The target is an FHA domain-containing protein from Plectus sambesii, possibly a single domain of it: MLRRYTPFGLETLNLSAKVTTIGSSNCDLTIESDSLEPQHAVIEYNPVSRSFWMKDLGTSSGTIVNGQPLYGTMELKQGDQIKFGYGPEYIFEVAAQPLRDASASRRTLPPTASRLPSMNE

The starting design was a 69-residue minibinder: SISAEYIIFNMRRIIRNMARAKSKKEARRLFRAFRAAVRELKKHKSPEARRARRELLREARRVYRRKIQ

In silico complex, binder last:
């Protein structure tokens, strides 16, 4: 599985299969910010739902997603805006889905072949 | 947007953690986090938010000064 996202320019978050720790020191993703704690948040991949989930580690400054405080665990979606504390804003970029032919999801489109037959039903 | 109540709650937690800080470095980090919360609370215009900001900033400065002396 390969994925790419760029919170500030170049992506640095490894989301491939496991737990990603986020904080100001000794974390998988280290961010320097006034309001970030050493251990601030965790992002976990759920292989059943094939999605990423984030939780705040009980920090004093909290974690904010799309302008709302994060309570408990939340699924991250393409374009979610994340602030750890009151620091810089990051954008969550969805990695490519694990080997799903996008063509299957677009049977709604390719016009010439069989577009109308599915609409007849 | 973030509620003033949530910000105020966090500001009080920061003050408590600053009072318990074991090093000047930790106290400085927490005071910087507190100042970031002050900037966020300034976006709220209510008299209650302004009063809380004033009171909490005064208390935070008192705690901070004691820790870095």
């Amino acid at each position: 599985m390969l994925r790419r996202y760029t919170p500030f320019g170049l992506e640095t978050l490894n989301l491939s299969a496991k737990v990603t720790t986020i904080g100001s020191s000794n974390c998988d993703l280290t961010i320097e910010s006034d309001s970030l704690e050493p251990q601030h948040a965790v992002i976990e991949y759920n292989p059943v739902s094939r999605s990423f989930w984030m939780k705040d580690l009980g920090t004093s400054s909290g974690t904010i997603v799309n302008g709302q405080p994060l309570y408990g665990t939340m699924e991250l979606k393409q374009g979610d805006q994340i602030k750890f504390g009151y620091g810089p804003e990051y954008i969550f970029e969805v990695a490519a889905q694990p080997l799903r032919d996008a063509s299957a999801s677009r049977r709604t489109l390719p016009p010439t072949a069989s577009r109308l037959p599915s609409m007849n039903e | 947007s973030i509620s003033a109540e949530y910000i105020i709650f966090n500001m009080r937690r920061i003050i408590r953690n600053m009072a318990r800080a074991k090093s000047k470095k930790e106290a400085r980090r927490l005071f910087r986090a507190f100042r970031a919360a002050v900037r966020e609370l300034k976006k709220h215009k209510s008299p209650e938010a302004r009063r809380a900001r004033r009171e909490l900033l005064r208390e935070a400065r008192r705690v901070y000064r004691r820790k870095i002396q």

The site consisted mostly of target loops, including D34 to P38, T59 to G62, P69 and Y86, beside strand residues such as I64. The binder met it with two helices and its N-terminal loop. Helix 1 lay along the target's S60 and S61, while helix 2 ran past its P38, D34 and Y86. All structures and outcomes here come from a structural model and remain predictions, untested by experiment.

## Step 1: position 36

The first replacement was A to H at position 36 in helix 2, where the alanine rested against the target's Y86. It was predicted to destabilize the complex, and the starting design remained the current lead. The model found no reliable binding arrangement, perhaps because an imidazole ring needed more room than the methyl group it replaced.

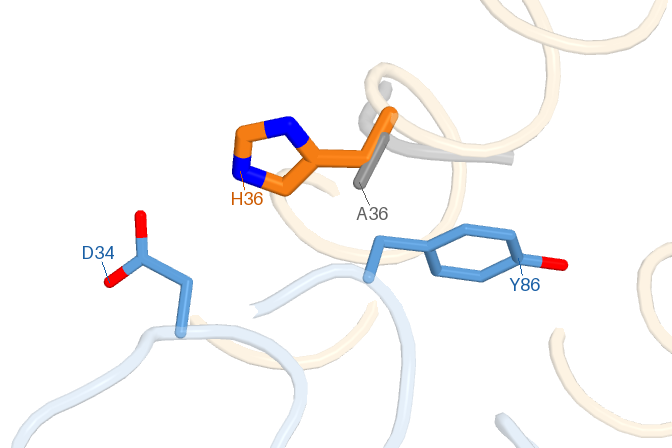
A to H at binder position 36 near D34 and Y86, with the old side chain gray, the new one orange and target residues blue. Dashes in these pictures mark polar contacts in a single prediction; the text goes by what most predictions agree on, which may be fewer bonds.

## Step 2: positions 14 and 30

This step combined I to M at position 14 in helix 1 with L to Y at position 30 in helix 2. I14 had packed against the target's S60, while L30 had no consistent target contact. The pair was predicted to stabilize the complex, and both entered the current lead.

M14 reached S61 as well as S60, and Y30 grazed the target's E37 and S60. Flexible methionine may have followed the serine loop more closely, and tyrosine offered a polar tip to a polar surface, but their contributions could not be separated.

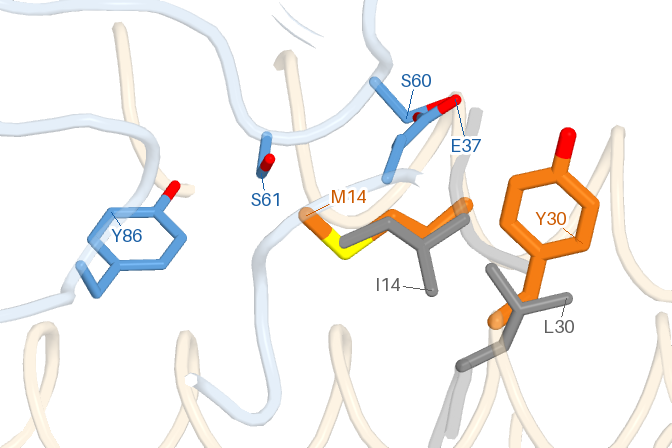
I to M at position 14 and L to Y at position 30, with target residues E37, S60, S61 and Y86.

## Step 3: position 7

Next came I to L at position 7 in helix 1, where isoleucine only brushed the target's Y86. The model predicted strong stabilization, and L7 was carried forward.

Leucine packed properly against Y86. Elsewhere on the binder, M14 also reached Y86, Y6 gained a hydrogen bond to the S61 backbone, and N10 packed against S61 while losing a hydrogen bond to the S60 backbone. Moving the side-chain branch one carbon outward apparently let the whole helix settle more snugly.

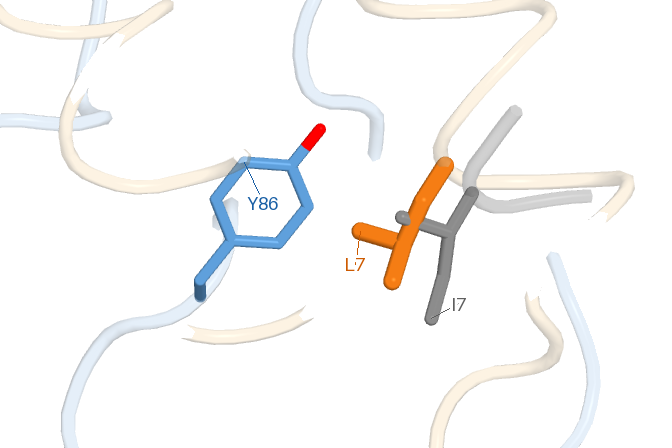
I to L at position 7, beside the target's Y86.

## Step 4: positions 36 and 39

Helix 2 received A to G at position 36 and R to N at position 39. In the current lead, A36 lightly touched the target's D34, S35 and Y86, and R39 formed a salt bridge with D34. Marked destabilization was predicted, and neither replacement was kept.

No dependable pose emerged. Glycine tends to loosen helices, and neutral asparagine cannot form a salt bridge, so either could have been responsible.

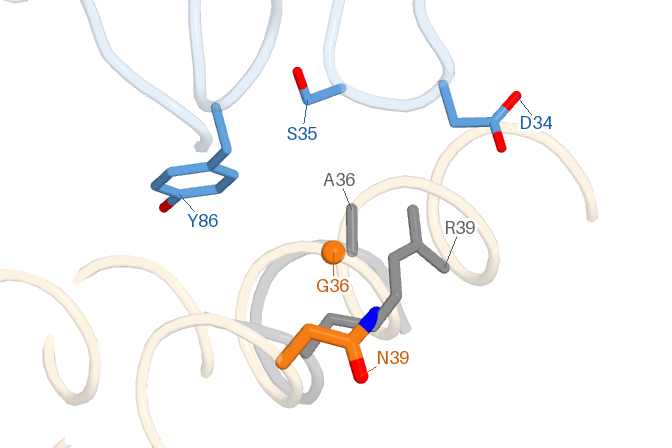
A to G at position 36 and R to N at position 39, with the target's D34, S35 and Y86.

## Step 5: position 32

The binder's R32 lay against the target's D34 before the replacement of R to T at position 32. This was predicted to destabilize the complex and was set aside.

T32 still packed against D34, and the binder's A36 gained packing with S35, so the contacts did not explain the result. Losing a positive charge near the aspartate, or threonine's weaker preference for helices, might have mattered.

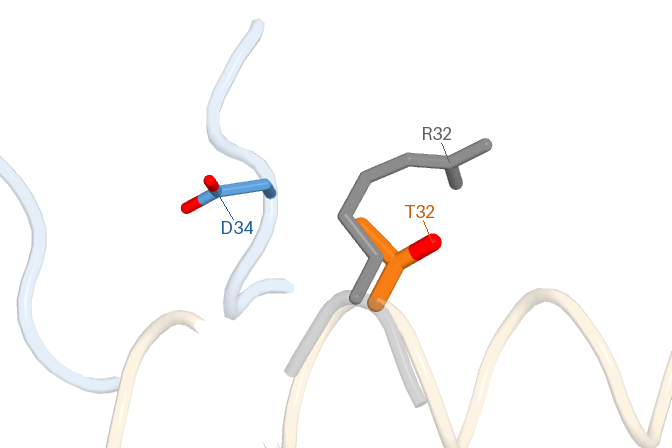
R to T at position 32, next to the target's D34.

## Step 6: position 29

The replacement R to D at position 29 altered a helix 2 residue that packed against the target's P38. The complex was predicted to be greatly destabilized, so R29 stayed.

The variant could not be placed with confidence. Aspartate lacked the long aliphatic stem that can lie against a proline ring, and it also brought negative charge near the target's E37.

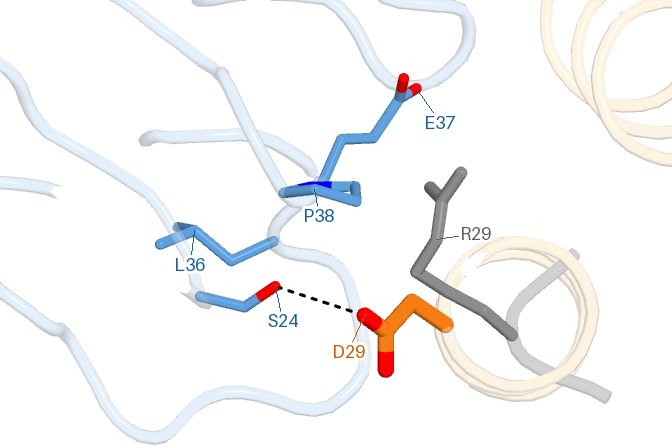
R to D at position 29, with target residues S24, L36, E37 and P38.

## Step 7: position 7

With L to V at position 7, a smaller side chain took over from the leucine packed against the target's Y86. The prediction was a less stable complex, and the current lead kept leucine.

V7 made only glancing contact with Y86, and the binder's Y6 lost its hydrogen bond to the S61 backbone. Valine, branched close to the backbone as the original isoleucine was, probably could not present enough surface to the ring.

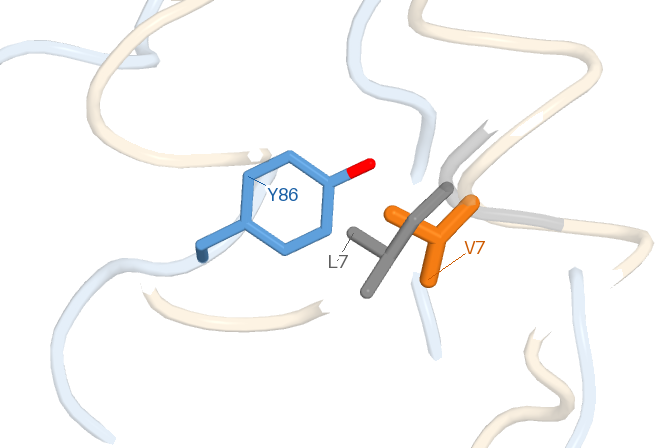
L to V at position 7, near the target's Y86.

## Step 8: position 37

A37 in helix 2 also packed against the target's Y86, and this step made the replacement A to I at position 37. It was predicted to destabilize the complex severely and was dropped.

The model gave no trustworthy arrangement. With a methyl group already reaching the tyrosine, a bulky branched side chain likely held the helix away.

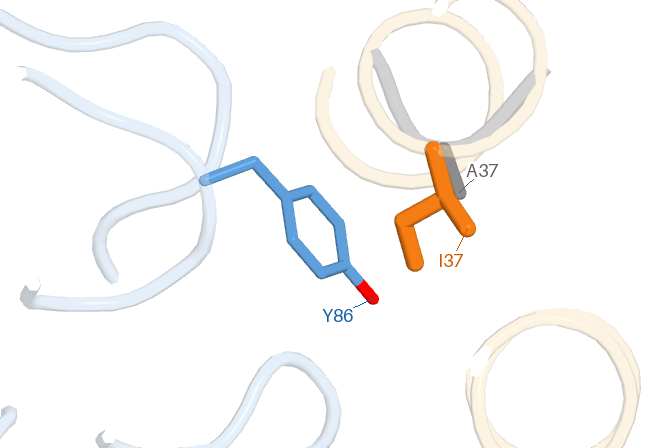
A to I at position 37 near the target's Y86, with the variant superimposed on the earlier design's pose.

## Step 9: position 29

The arginine resting on the target's P38 was revisited with R to N at position 29. A large destabilization was predicted, leaving the current lead unchanged.

N29 scarcely reached P38, although the binder's A36 picked up packing with S35. Since neutral asparagine fared poorly, as aspartate had, charge repulsion could not be the whole explanation. Both lacked arginine's reach and positive charge, either of which may have been needed.

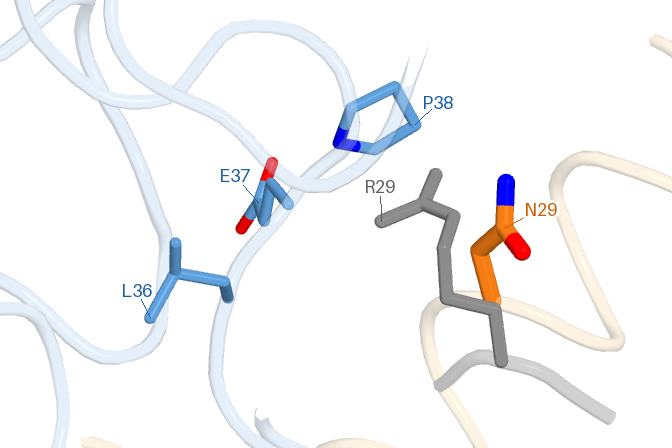
R to N at position 29, with the target's L36, E37 and P38.

## Step 10: position 9

The replacement F to E at position 9 concerned a helix 1 residue with no lasting target contact. It was predicted to stabilize the complex, and E9 joined the current lead.

Glutamate made no steady contact either, so the interface offered no explanation. It may have suited an exposed position better, or supported the helix by pairing with the binder's nearby R12 or R13.

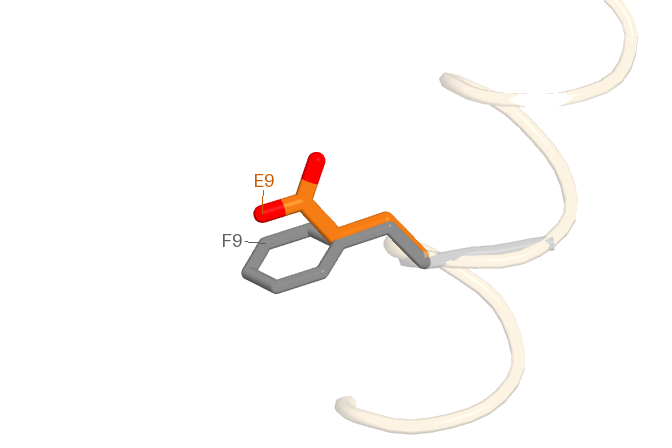
F to E at position 9, with no target residue close enough to be drawn.

## Step 11: position 2

In the N-terminal loop, I to V at position 2 shortened a side chain that packed against the target's I64 and Y86. Predicted stability was essentially unchanged, and the current lead retained I2.

V2 kept the I64 contact but no longer packed against Y86, suggesting that this particular contact with the tyrosine added little.

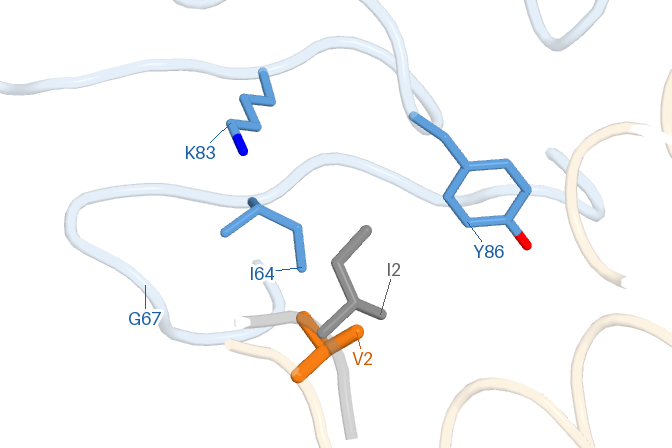
I to V at position 2, with target residues I64, G67, K83 and Y86.

## Step 12: positions 33 and 40

This step paired A to R at position 33 with E to G at position 40, both in helix 2. A33 had skimmed the target's D34, S35 and Y86, while E40 packed against Y86. Together they were predicted to destabilize the complex sharply, and both were discarded.

No well-defined pose was found. Arginine may have been too large despite the nearby acidic residues, or glycine may have cost both packing and helix stability.

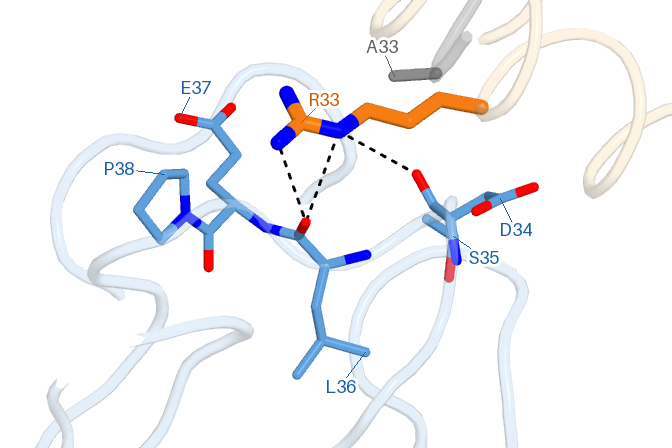
A to R at position 33, with the target's D34, S35, L36, E37 and P38.

## Step 13: positions 10 and 30

N to P at position 10 was made alongside Y to L at position 30. N10 had packed against the target's S60 and S61 and hydrogen-bonded to the S61 backbone and Y86, whereas Y30 only grazed E37 and S60. The model predicted a far less stable complex, and the pair was not kept.

The binder's placement became uncertain. Proline was the likelier cause, since it disrupts helices and lacks asparagine's side-chain amide, but the step did not isolate it.

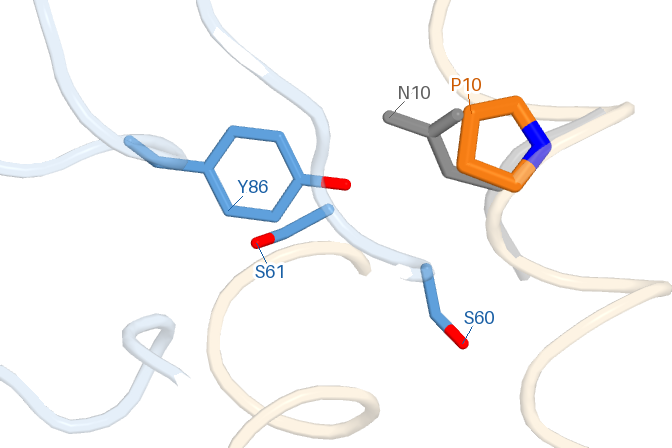
N to P at position 10 near the target's S60, S61 and Y86, with the variant overlaid on the earlier design's pose.

## Step 14: positions 32 and 40

The replacements were R to F at position 32 and E to R at position 40, whose original side chains lay against the target's D34 and Y86 respectively. Strong destabilization was predicted, so the current lead stood.

The model settled on no convincing arrangement. Phenylalanine, like threonine earlier, removed positive charge beside D34, while R40 may have crowded Y86 or been repelled by the target's K83. Their effects could not be told apart.

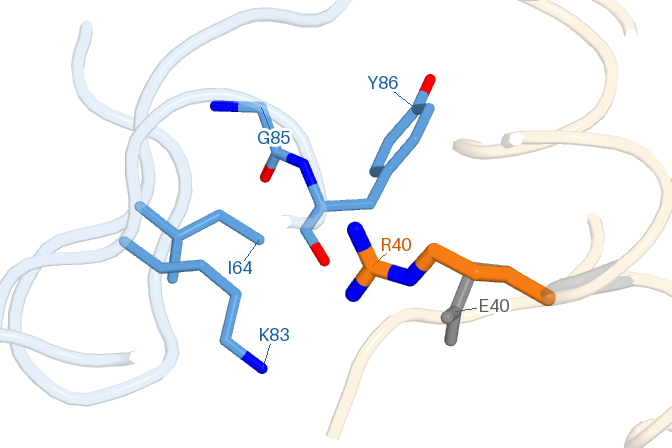
E to R at position 40 near the target's I64, K83, G85 and Y86, with the variant placed on the earlier design's pose.

## Step 15: position 36

A to Y at position 36 put an aromatic ring where alanine lightly touched the target's D34, S35 and Y86. This was predicted to destabilize the complex greatly, and A36 was retained.

As with histidine, no reliable pose resulted, consistent with too little space for a ring. Glycine had been tried only with another replacement, so whether a smaller residue would be tolerated stayed unresolved.

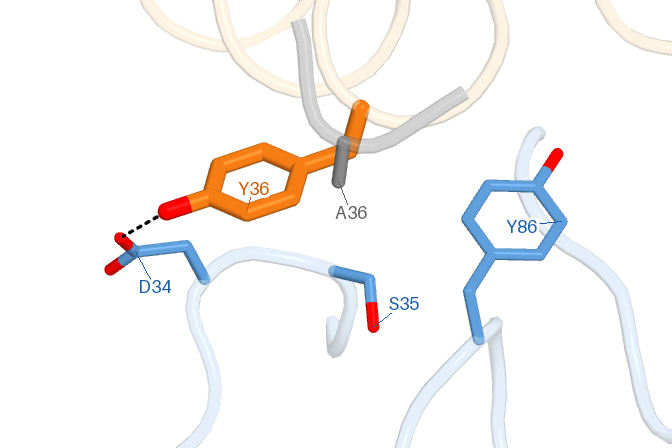
A to Y at position 36, with the target's D34, S35 and Y86.

## Step 16: position 7

L to I at position 7 restored the starting residue in place of the leucine packed against the target's Y86. The reversal was predicted to destabilize the complex and was not adopted.

I7 merely brushed Y86, the binder's I2 lost its packing there, and Y6 lost its hydrogen bond to the S61 backbone. The resemblance to valine supported the inference that side-chain shape here helped seat helix 1.

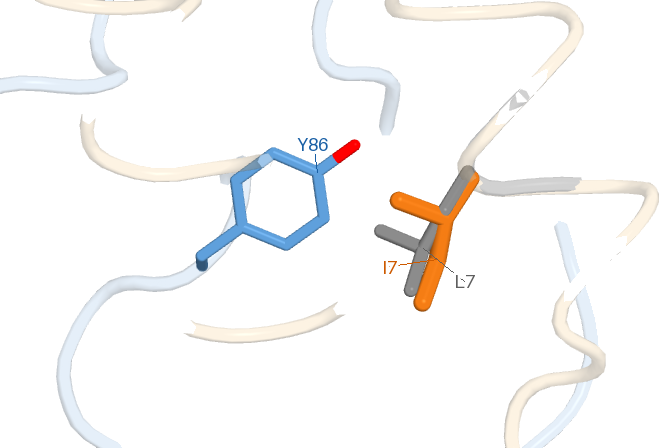
L to I at position 7 beside the target's Y86, with the old binder superimposed on the new pose.

## The design and the site

The best design overall carried L7, E9, M14 and Y30: SISAEYLIENMRRMIRNMARAKSKKEARRYFRAFRAAVRELKKHKSPEARRARRELLREARRVYRRKIQ

Its interface was modelled with confidence, and its complex was predicted to be much more stable than the starting one.

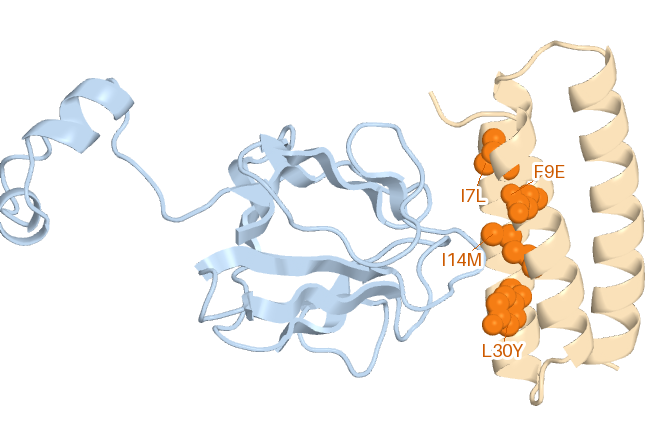
The whole final complex, with the target pale blue, the binder pale orange and side chains that differ from the start as orange spheres.

The predictions favored a close fit around the target's Y86, which was contacted by the binder's I2, L7, N10, M14, A37 and E40. Leucine was preferred to isoleucine or valine at position 7, and alanine to the bulkier residues tried at 36 and 37. Position 2 accepted either isoleucine or valine against the target's I64.

The target's serine loop was held by polar side chains, with the binder's Y6 and N10 hydrogen-bonding to the S61 backbone, R13 to the S60 backbone and N17 to S60. Y6 also covered the target's I64 and P69. M14 and Y30 were favored as a pair beside the serine loop, and glutamate was preferred to phenylalanine at position 9, away from the target.

Along helix 2, the predictions favored long, positive side chains, with R29 against the target's P38 and R32 beside D34. The salt bridge from R39 to D34 also looked worth keeping, though it was never tested alone. They argued against short residues at 29 and 32 and added bulk at 36 and 37. On the weaker evidence of paired replacements, they also discouraged arginine at 33, replacing E40, and glycine or proline within the contacting helices.